# Side-chain swaps in a nanobody designed against a DUF4160 protein

The target is a bacterial DUF4160 domain-containing protein.

Target sequence: MPTLRIDGYKFRFYSSDQLEPQHVHVLRDKNVAKIWLRPVSVQYNRGYRSEELNAILRLTRENQAVLLEAWYGYFSK

Starting nanobody, numbered sequentially like the target: QVQLVESGGGLVQAGGSLRLSCAASGYSISSATMGWYRQAPGKERELVAGIFLRIGKTYYADSVKGRFTISRDNAKNTVYLQMNSLKPEDTAVYYCAATYYDGTIRVYWGQGTQVTVSS

Predicted starting complex, target first:
């Protein structure tokens, strides 16, 4: 299960996720967000305040290529 | 020290074609995941095409599949975006980006090239 660390956040993919559209889980402390990658948008947020969630979305958009690469690398056959 | 310089933008009629170039210096593009992003006025920057280093695959956003082709020429250290069947909604500043991993993830951006598609 790959994890990328960007700006103090863990961007993580889970093995159970392969039946869903491309997404990533963004974790810090007890907070987690599930973020779609095509296009980038929030599906689920537990604990992040709106301002921090917006920063996470910006960071996700800026790193979209490497996050999609990780998704396809993890779930490719 | 990594520099990316985009070129090939301009004004084109709908249905036309353009070829964007991204010349890299300072590092080899064969050591990076390369991407073309675009940003239209009032919208967020989005990835439209990519060459994924670690898995050897290309990526295209749904809005450009079948119309845009990304390619690389390692000898020229250059990445291209061939854009065919252009639509007014493709109007944006197009940015080349290179992502390197050497203990941390580092993303380098070009300054962008304007593409304007007139109807």
């Amino acid at each position: 299960m790959p994890t990328l660390r960007i700006d103090g956040y863990k961007f993580r993919f889970y093995s159970s996720d392969q039946l869903e559209p491309q997404h990533v889980h963004v974790l810090r402390d007890k907070n987690v967000a599930k973020i779609w990658l095509r296009p980038v948008s929030v599906q689920y947020n537990r604990g992040y305040r709106s301002e921090e969630l917006n920063a996470i979305l910006r960071l996700t958009r800026e790193n979209q290529a490497v996050l999609l690469e990780a998704w396809y690398g993890y779930f490719s056959k | 020290q990594v520099q990316l310089v985009e070129s090939g933008g301009g004004l084109v009629q709908a249905g036309g074609s353009l070829r964007l170039s991204c010349a890299a210096s300072g590092y080899s593009i064969s050591s990076a995941t390369m991407g073309w992003y675009r940003q239209a006025p009032g919208k967020e920057r989005e990835l439209v095409a990519g060459i994924f280093l670690r898995i050897g695959k290309t990526y295209y956003a749904d809005s450009v599949k079948g119309r845009f082709t990304i390619s690389r020429d390692n000898a020229k250290n250059t990445v291209y975006l061939q854009m065919n069947s252009l639509k007014p909604e493709d109007t944006a500043v197009y940015y080349c980006a290179a992502t390197y991993y050497d203990g941390t993830i580092r993303v380098y951006w070009g300054q962008g090239t304007q593409v304007t598609v007139s109807s």

All structures and effects described here are predictions from a structural model, plausible but not verified by measurement.

1. The swap F52N, in the binder's CDR2, is predicted to be very harmful. In the starting design, F52 lies against A65, L68, E69 and Y72 on a target helix, and with asparagine there the model cannot place the binder reliably. A small polar amide is probably a poor substitute for a phenyl ring on this largely nonpolar patch. The starting design remains the parent sequence, on which the next design is built.

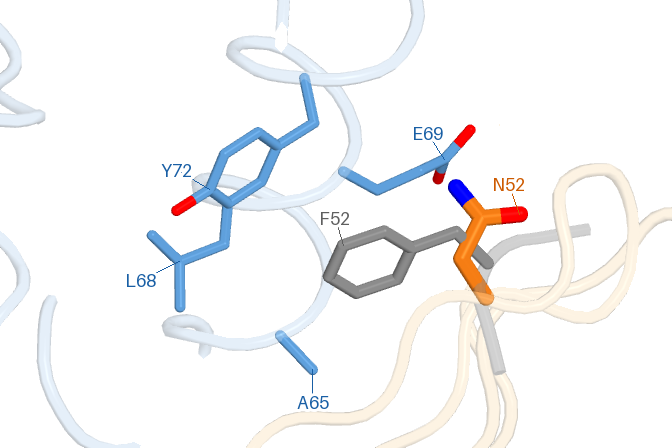
F52N is shown with target residues A65, L68, E69 and Y72, with the old side chain in gray, the new one in orange and the target's residues in blue. Throughout, dashed lines are the polar contacts of just the one model drawn; the text counts only contacts that most of the models share.

2. With F52R and R54M together in CDR2, the binder is far less likely to bind, by the model. No dependable complex emerges. In the parent, R54 rests against target E69 and hydrogen-bonds to it through the backbone. Methionine removes a positive charge beside that glutamate, while arginine at 52 brings a charge to the patch the ring covered. Either could be responsible, and neither is kept.

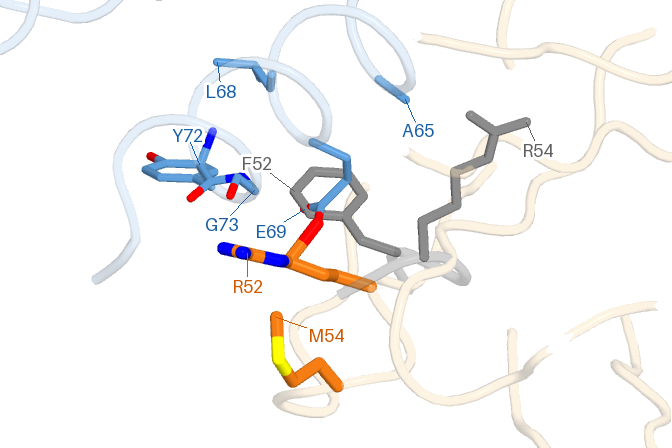
F52R and R54M are shown with target residues A65, L68, E69, Y72 and G73.

3. L53V, also in CDR2, underperforms badly in silico. The parent's L53 contributes a backbone hydrogen bond to target E69, and the valine design has no well-defined binding position. Valine can make the same backbone bond, so the contacts do not explain the loss. The parent sequence is unchanged.

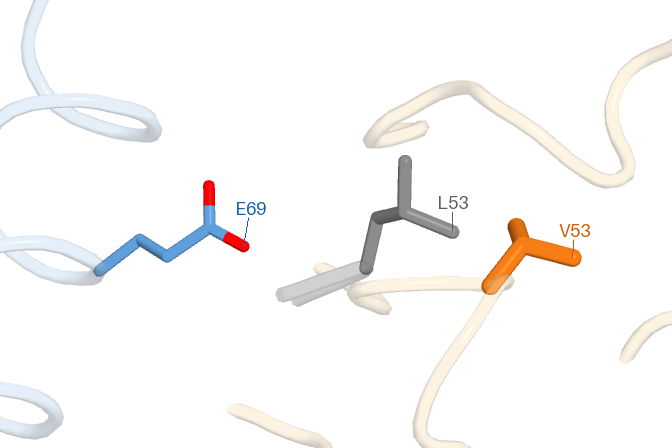
L53V is shown with target E69, with the variant laid onto the earlier design's pose.

4. Combining L53V with I55F in CDR2 is predicted to diminish binding. Here V53 keeps the backbone bond to target E69, but F55 finds no lasting contact, whereas I55 lay against target E69 and Y72. Binder T33 gains contact with target A65 as F52 loses it, and the hydrogen bonds from binder L47 to target Q64 and from binder Y59 to target R38 disappear. The pair does less damage than L53V alone, so the ring at 55 cannot simply be blamed despite its lost contacts. Both swaps are dropped.

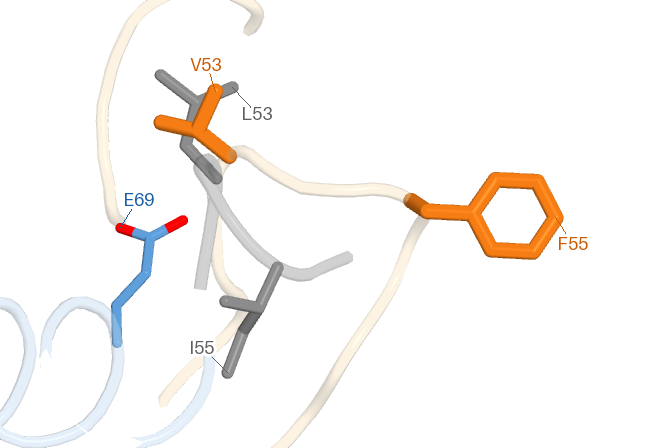
I55F and L53V are shown with target E69, with the old binder laid onto the new pose.

5. F52I is predicted to diminish binding sharply. The model no longer settles on a complex. Isoleucine is nonpolar like phenylalanine, so hydrophobicity alone appears insufficient here. The flat face and reach of the ring may be needed to span the target helix from A65 to Y72. The parent keeps F52.

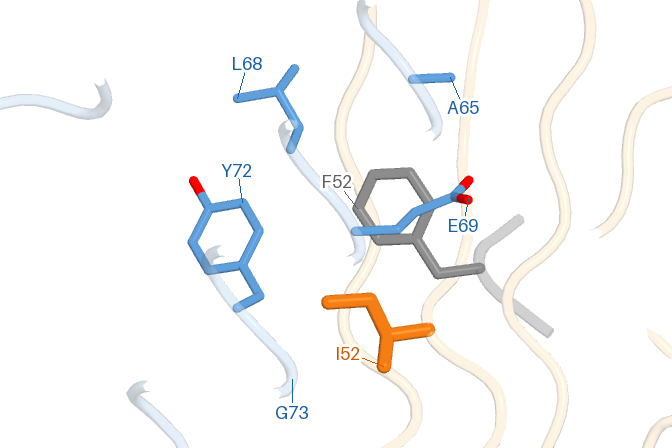
F52I is shown with target residues A65, L68, E69, Y72 and G73.

6. The CDR2 pair L53F and Y59A makes the binder much less likely to bind, by the model. In the parent, Y59 hydrogen-bonds to R38 on a target loop and lies against both R38 and L68. Alanine has neither the hydroxyl nor the bulk for this role, and phenylalanine enlarges a position whose contact with target E69 runs through the backbone. The binder's placement becomes uncertain, and the effects of the swaps cannot be separated. Neither is carried forward.

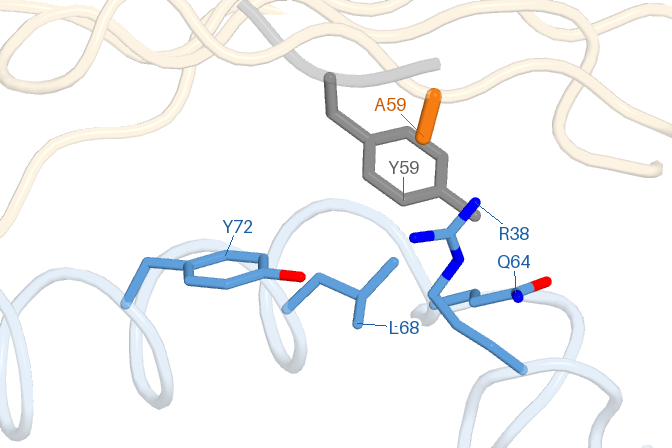
Y59A is shown with target residues R38, Q64, L68 and Y72.

7. Y59I is predicted to be harmful. Isoleucine still meets target L68 and also reaches Y72, but it gives up the hydrogen bond and side-chain contact with target R38. Binder T33 and K57 pick up contacts with target A65 and Y72, respectively, while binder L47 loses its backbone bond to target Q64. An aliphatic side chain seems to cover the nonpolar part of tyrosine's role without replacing its hold on the arginine. Y59 stays in the parent sequence.

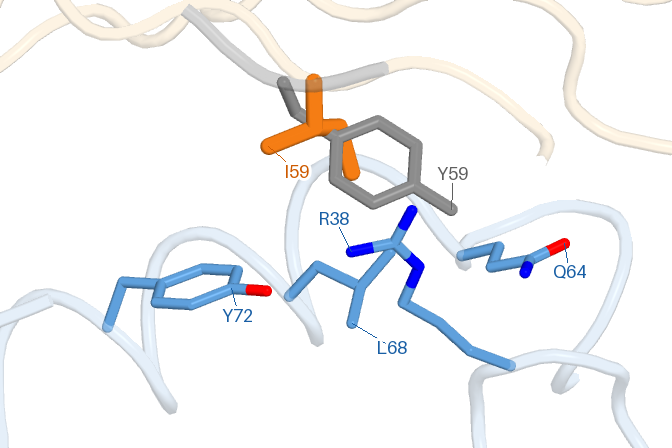
Y59I is shown with target residues R38, Q64, L68 and Y72.

8. In silico, R54H underperforms the parent by a wide margin. The model finds no convincing arrangement of the two proteins. Histidine could in principle keep the backbone bond to target E69, but it is shorter and stiffer than arginine and mostly uncharged. This suggests that the long, positive side chain lying against the glutamate also matters. The swap is discarded.

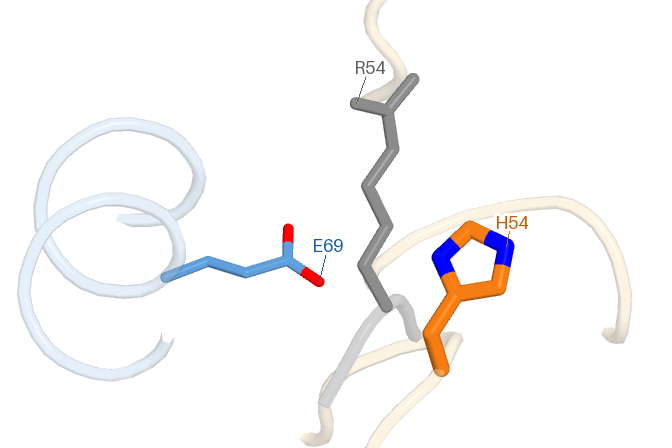
R54H is shown with target E69, with the variant laid onto the earlier design's pose.

9. The swap I55T is predicted to be strongly harmful. The parent's I55 leans on target E69 and Y72, and the threonine design has no reliable docked position. Threonine keeps the branching of isoleucine but is smaller and polar, so it probably offers too little nonpolar surface to the target's tyrosine. Given that phenylalanine failed to hold these contacts in design 4, shape may count as well. The parent retains I55.

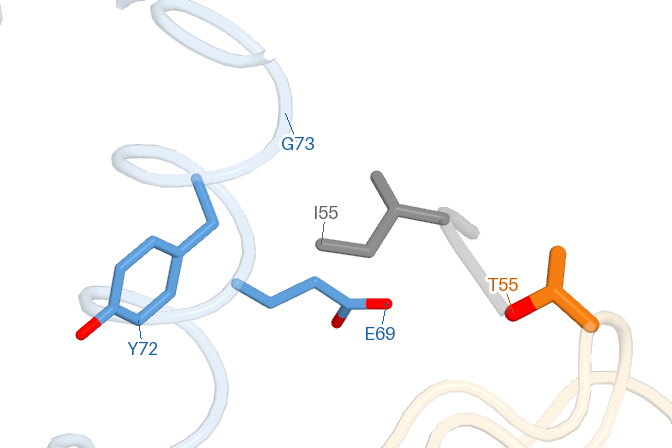
I55T is shown with target residues E69, Y72 and G73, with the variant laid onto the earlier design's pose.

10. A binder carrying F52Q is, by the model, far less likely to bind. Glutamine reaches farther than asparagine, yet the complex is again unresolved. Extra length apparently does not make up for a polar tip and the missing ring beside target A65, L68 and Y72. The starting design is still the parent sequence.

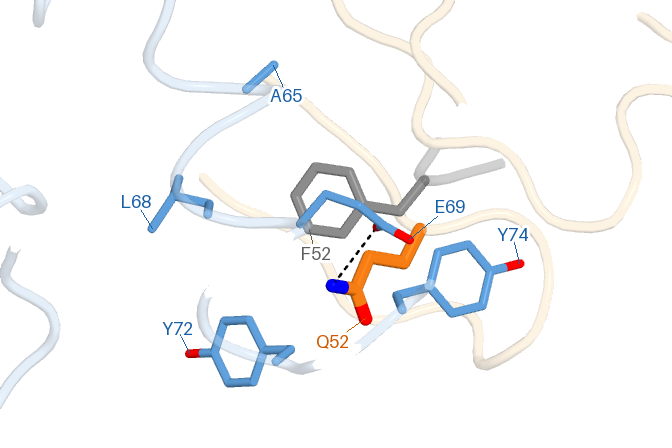
F52Q is shown with target residues A65, L68, E69, Y72 and Y74.

11. I105V, in CDR3, is predicted to boost binding. Like isoleucine, valine sits against L4 and I6 on a target strand, and it now also forms a backbone-to-backbone hydrogen bond with target R5. Binder T104 gains a hydrogen bond to the backbone of R5, and framework residue Y37 gains one to the backbone of target E62. Trimming one carbon may let CDR3 approach the strand closely enough to pair with it while preserving the nonpolar contact. This design becomes the parent sequence.

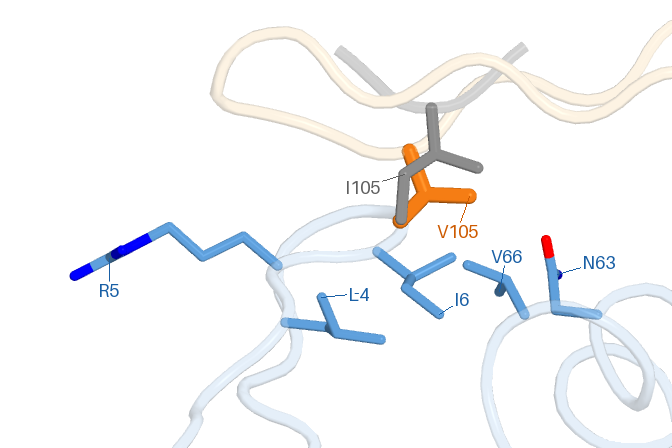
I105V is shown with target residues L4, R5, I6, N63 and V66.

12. R54Y in CDR2 together with V105W in CDR3 underperforms the new parent severely in silico. Y54 keeps both the backbone bond and the contact with target E69, though without arginine's charge, and binder I55 gains a backbone bond and contact there as T33 loses its contact. W105 touches target L4, I6 and V66 but lacks the backbone bond to R5. The bonds that T104 and Y37 gained in design 11 also vanish. The bulky indole may hold CDR3 away from the strand, but R54H was already harmful alone, so position 54 may share the blame. Both swaps are rejected.

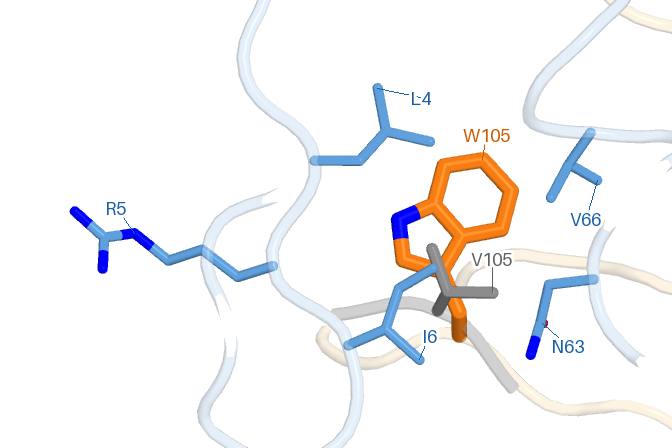
V105W is shown with target residues L4, R5, I6, N63 and V66.

13. Y59S is predicted to weaken binding greatly. In the current parent, Y59 hydrogen-bonds to target R38 and lies against R38, L68 and Y72, whereas with serine the model cannot position the binder with confidence. Serine has a hydroxyl but is probably too short to deliver it to the arginine or to cover the leucine. The milder loss with isoleucine suggests that bulk matters here in addition to the hydrogen bond. The parent is unchanged.

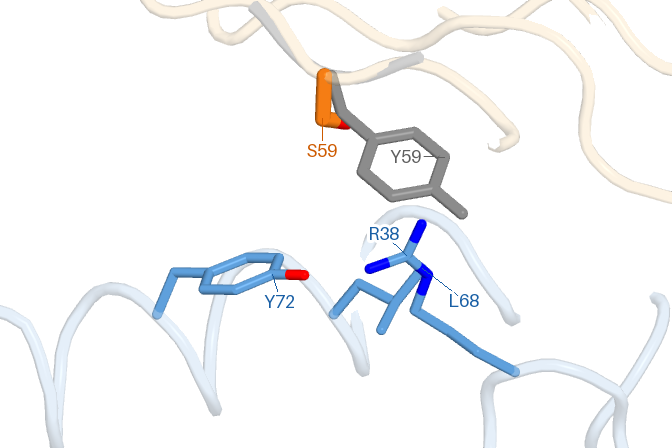
Y59S is shown with target residues R38, L68 and Y72, with the variant laid onto the earlier design's pose.

14. The swap F52Y is predicted to be highly harmful. Tyrosine keeps the ring and adds only a hydroxyl, yet no trustworthy complex results. The fit against target A65, L68, E69 and Y72 may leave no room or bonding partner for that group. Together with the other swaps at 52, this points to a need for both the shape and the nonpolar character of phenylalanine, which stays.

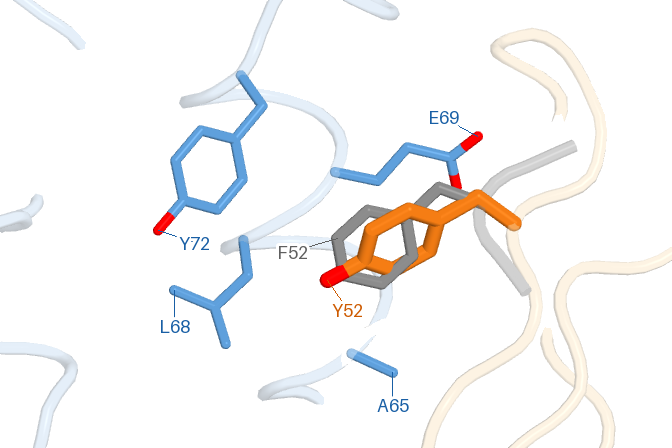
F52Y is shown with target residues A65, L68, E69 and Y72.

15. T99S, in CDR3, outperforms the parent in silico. Threonine rests against V66 on the target helix, while serine, a methyl group smaller, only grazes it. Removing the methyl may relieve crowding, but the contacts themselves do not account for the gain. S99 joins V105 in the parent sequence.

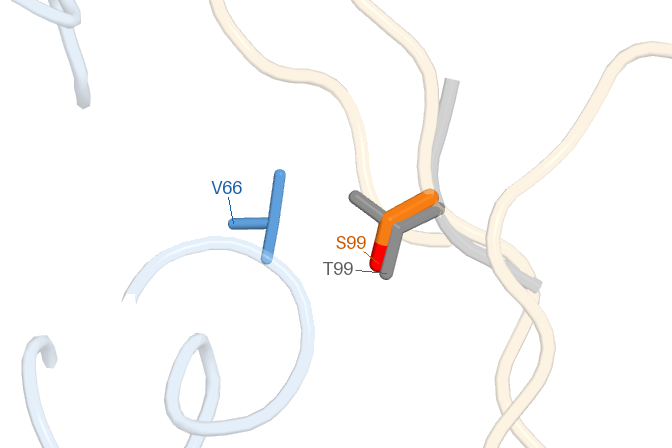
T99S is shown with target V66.

16. L53P in CDR2 combined with Y101R in CDR3 is predicted to be helpful. Y101 touched target L4, and R101 keeps that contact, extends to V66 and forms a salt bridge with E69. Proline has no backbone NH, so position 53 loses its hydrogen bond to E69 and is left with only a marginal contact. Binder T33 and S99 settle against target V66 as V105 withdraws from it. Arginine plausibly suits a site where its stem can cover nonpolar residues while its tip meets a glutamate, and proline may stiffen CDR2. Neither swap is tested alone, so the gain belongs to the pair, and both are kept.

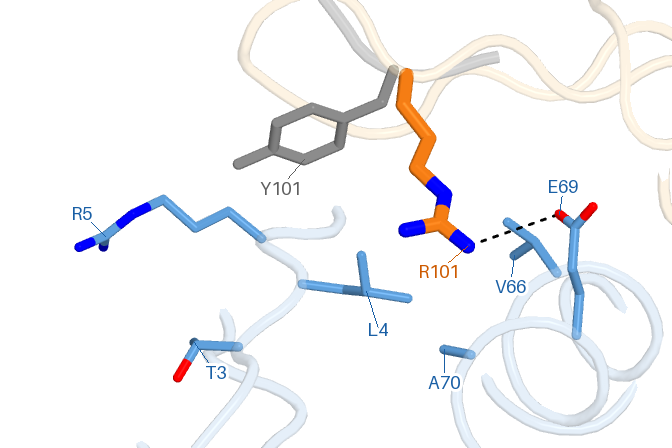
Y101R is shown with target residues T3, L4, R5, V66, E69 and A70.

Design 16 is the best overall and carries L53P, T99S, Y101R and I105V. Its interface is modelled with confidence, and it far outperforms the starting design in silico.

Final sequence: QVQLVESGGGLVQAGGSLRLSCAASGYSISSATMGWYRQAPGKERELVAGIFPRIGKTYYADSVKGRFTISRDNAKNTVYLQMNSLKPEDTAVYYCAASYRDGTVRVYWGQGTQVTVSS

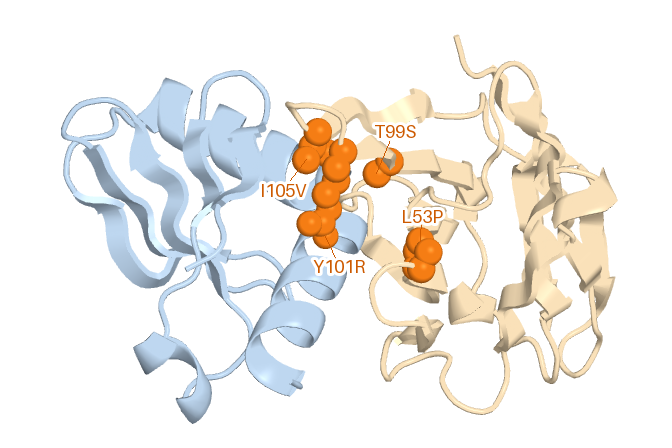
The whole final complex is shown with the target in pale blue, the binder in pale orange and the side chains that differ from the start as orange spheres.

For this target, the predictions favor a binder that covers the helix from R61 to Y72 and reaches the strand at L4 to I6. On the helix, they favor phenylalanine at binder position 52 against target A65, L68 and Y72, and a branched nonpolar isoleucine at 55 against Y72. Tyrosine at binder position 59 supplies both bulk for target L68 and a hydrogen bond to R38. Target E69 is the polar hub, engaged by a hydrogen bond from binder T33, the backbone and side chain of R54, and a salt bridge from R101.

In CDR3, the predictions favor compact side chains at 99 and 105: serine beside target V66, and valine against target L4 and I6, where the backbone can pair with R5. The framework also contributes, although no swap tests it. Binder Y37, L47 and W109 meet the target helix around E62, Q64 and A65, while binder E44 and D62 form salt bridges with target R61 and R38.

The predictions disfavor every tested replacement of binder F52, R54, I55 and Y59, especially small or polar side chains at 52, 55 and 59. Tryptophan at 105 is suspect, although it is tested only in a pair. Position 53 appears to depend on context: valine alone is predicted to be very harmful, while proline alongside R101 is favored despite giving up the backbone bond to target E69.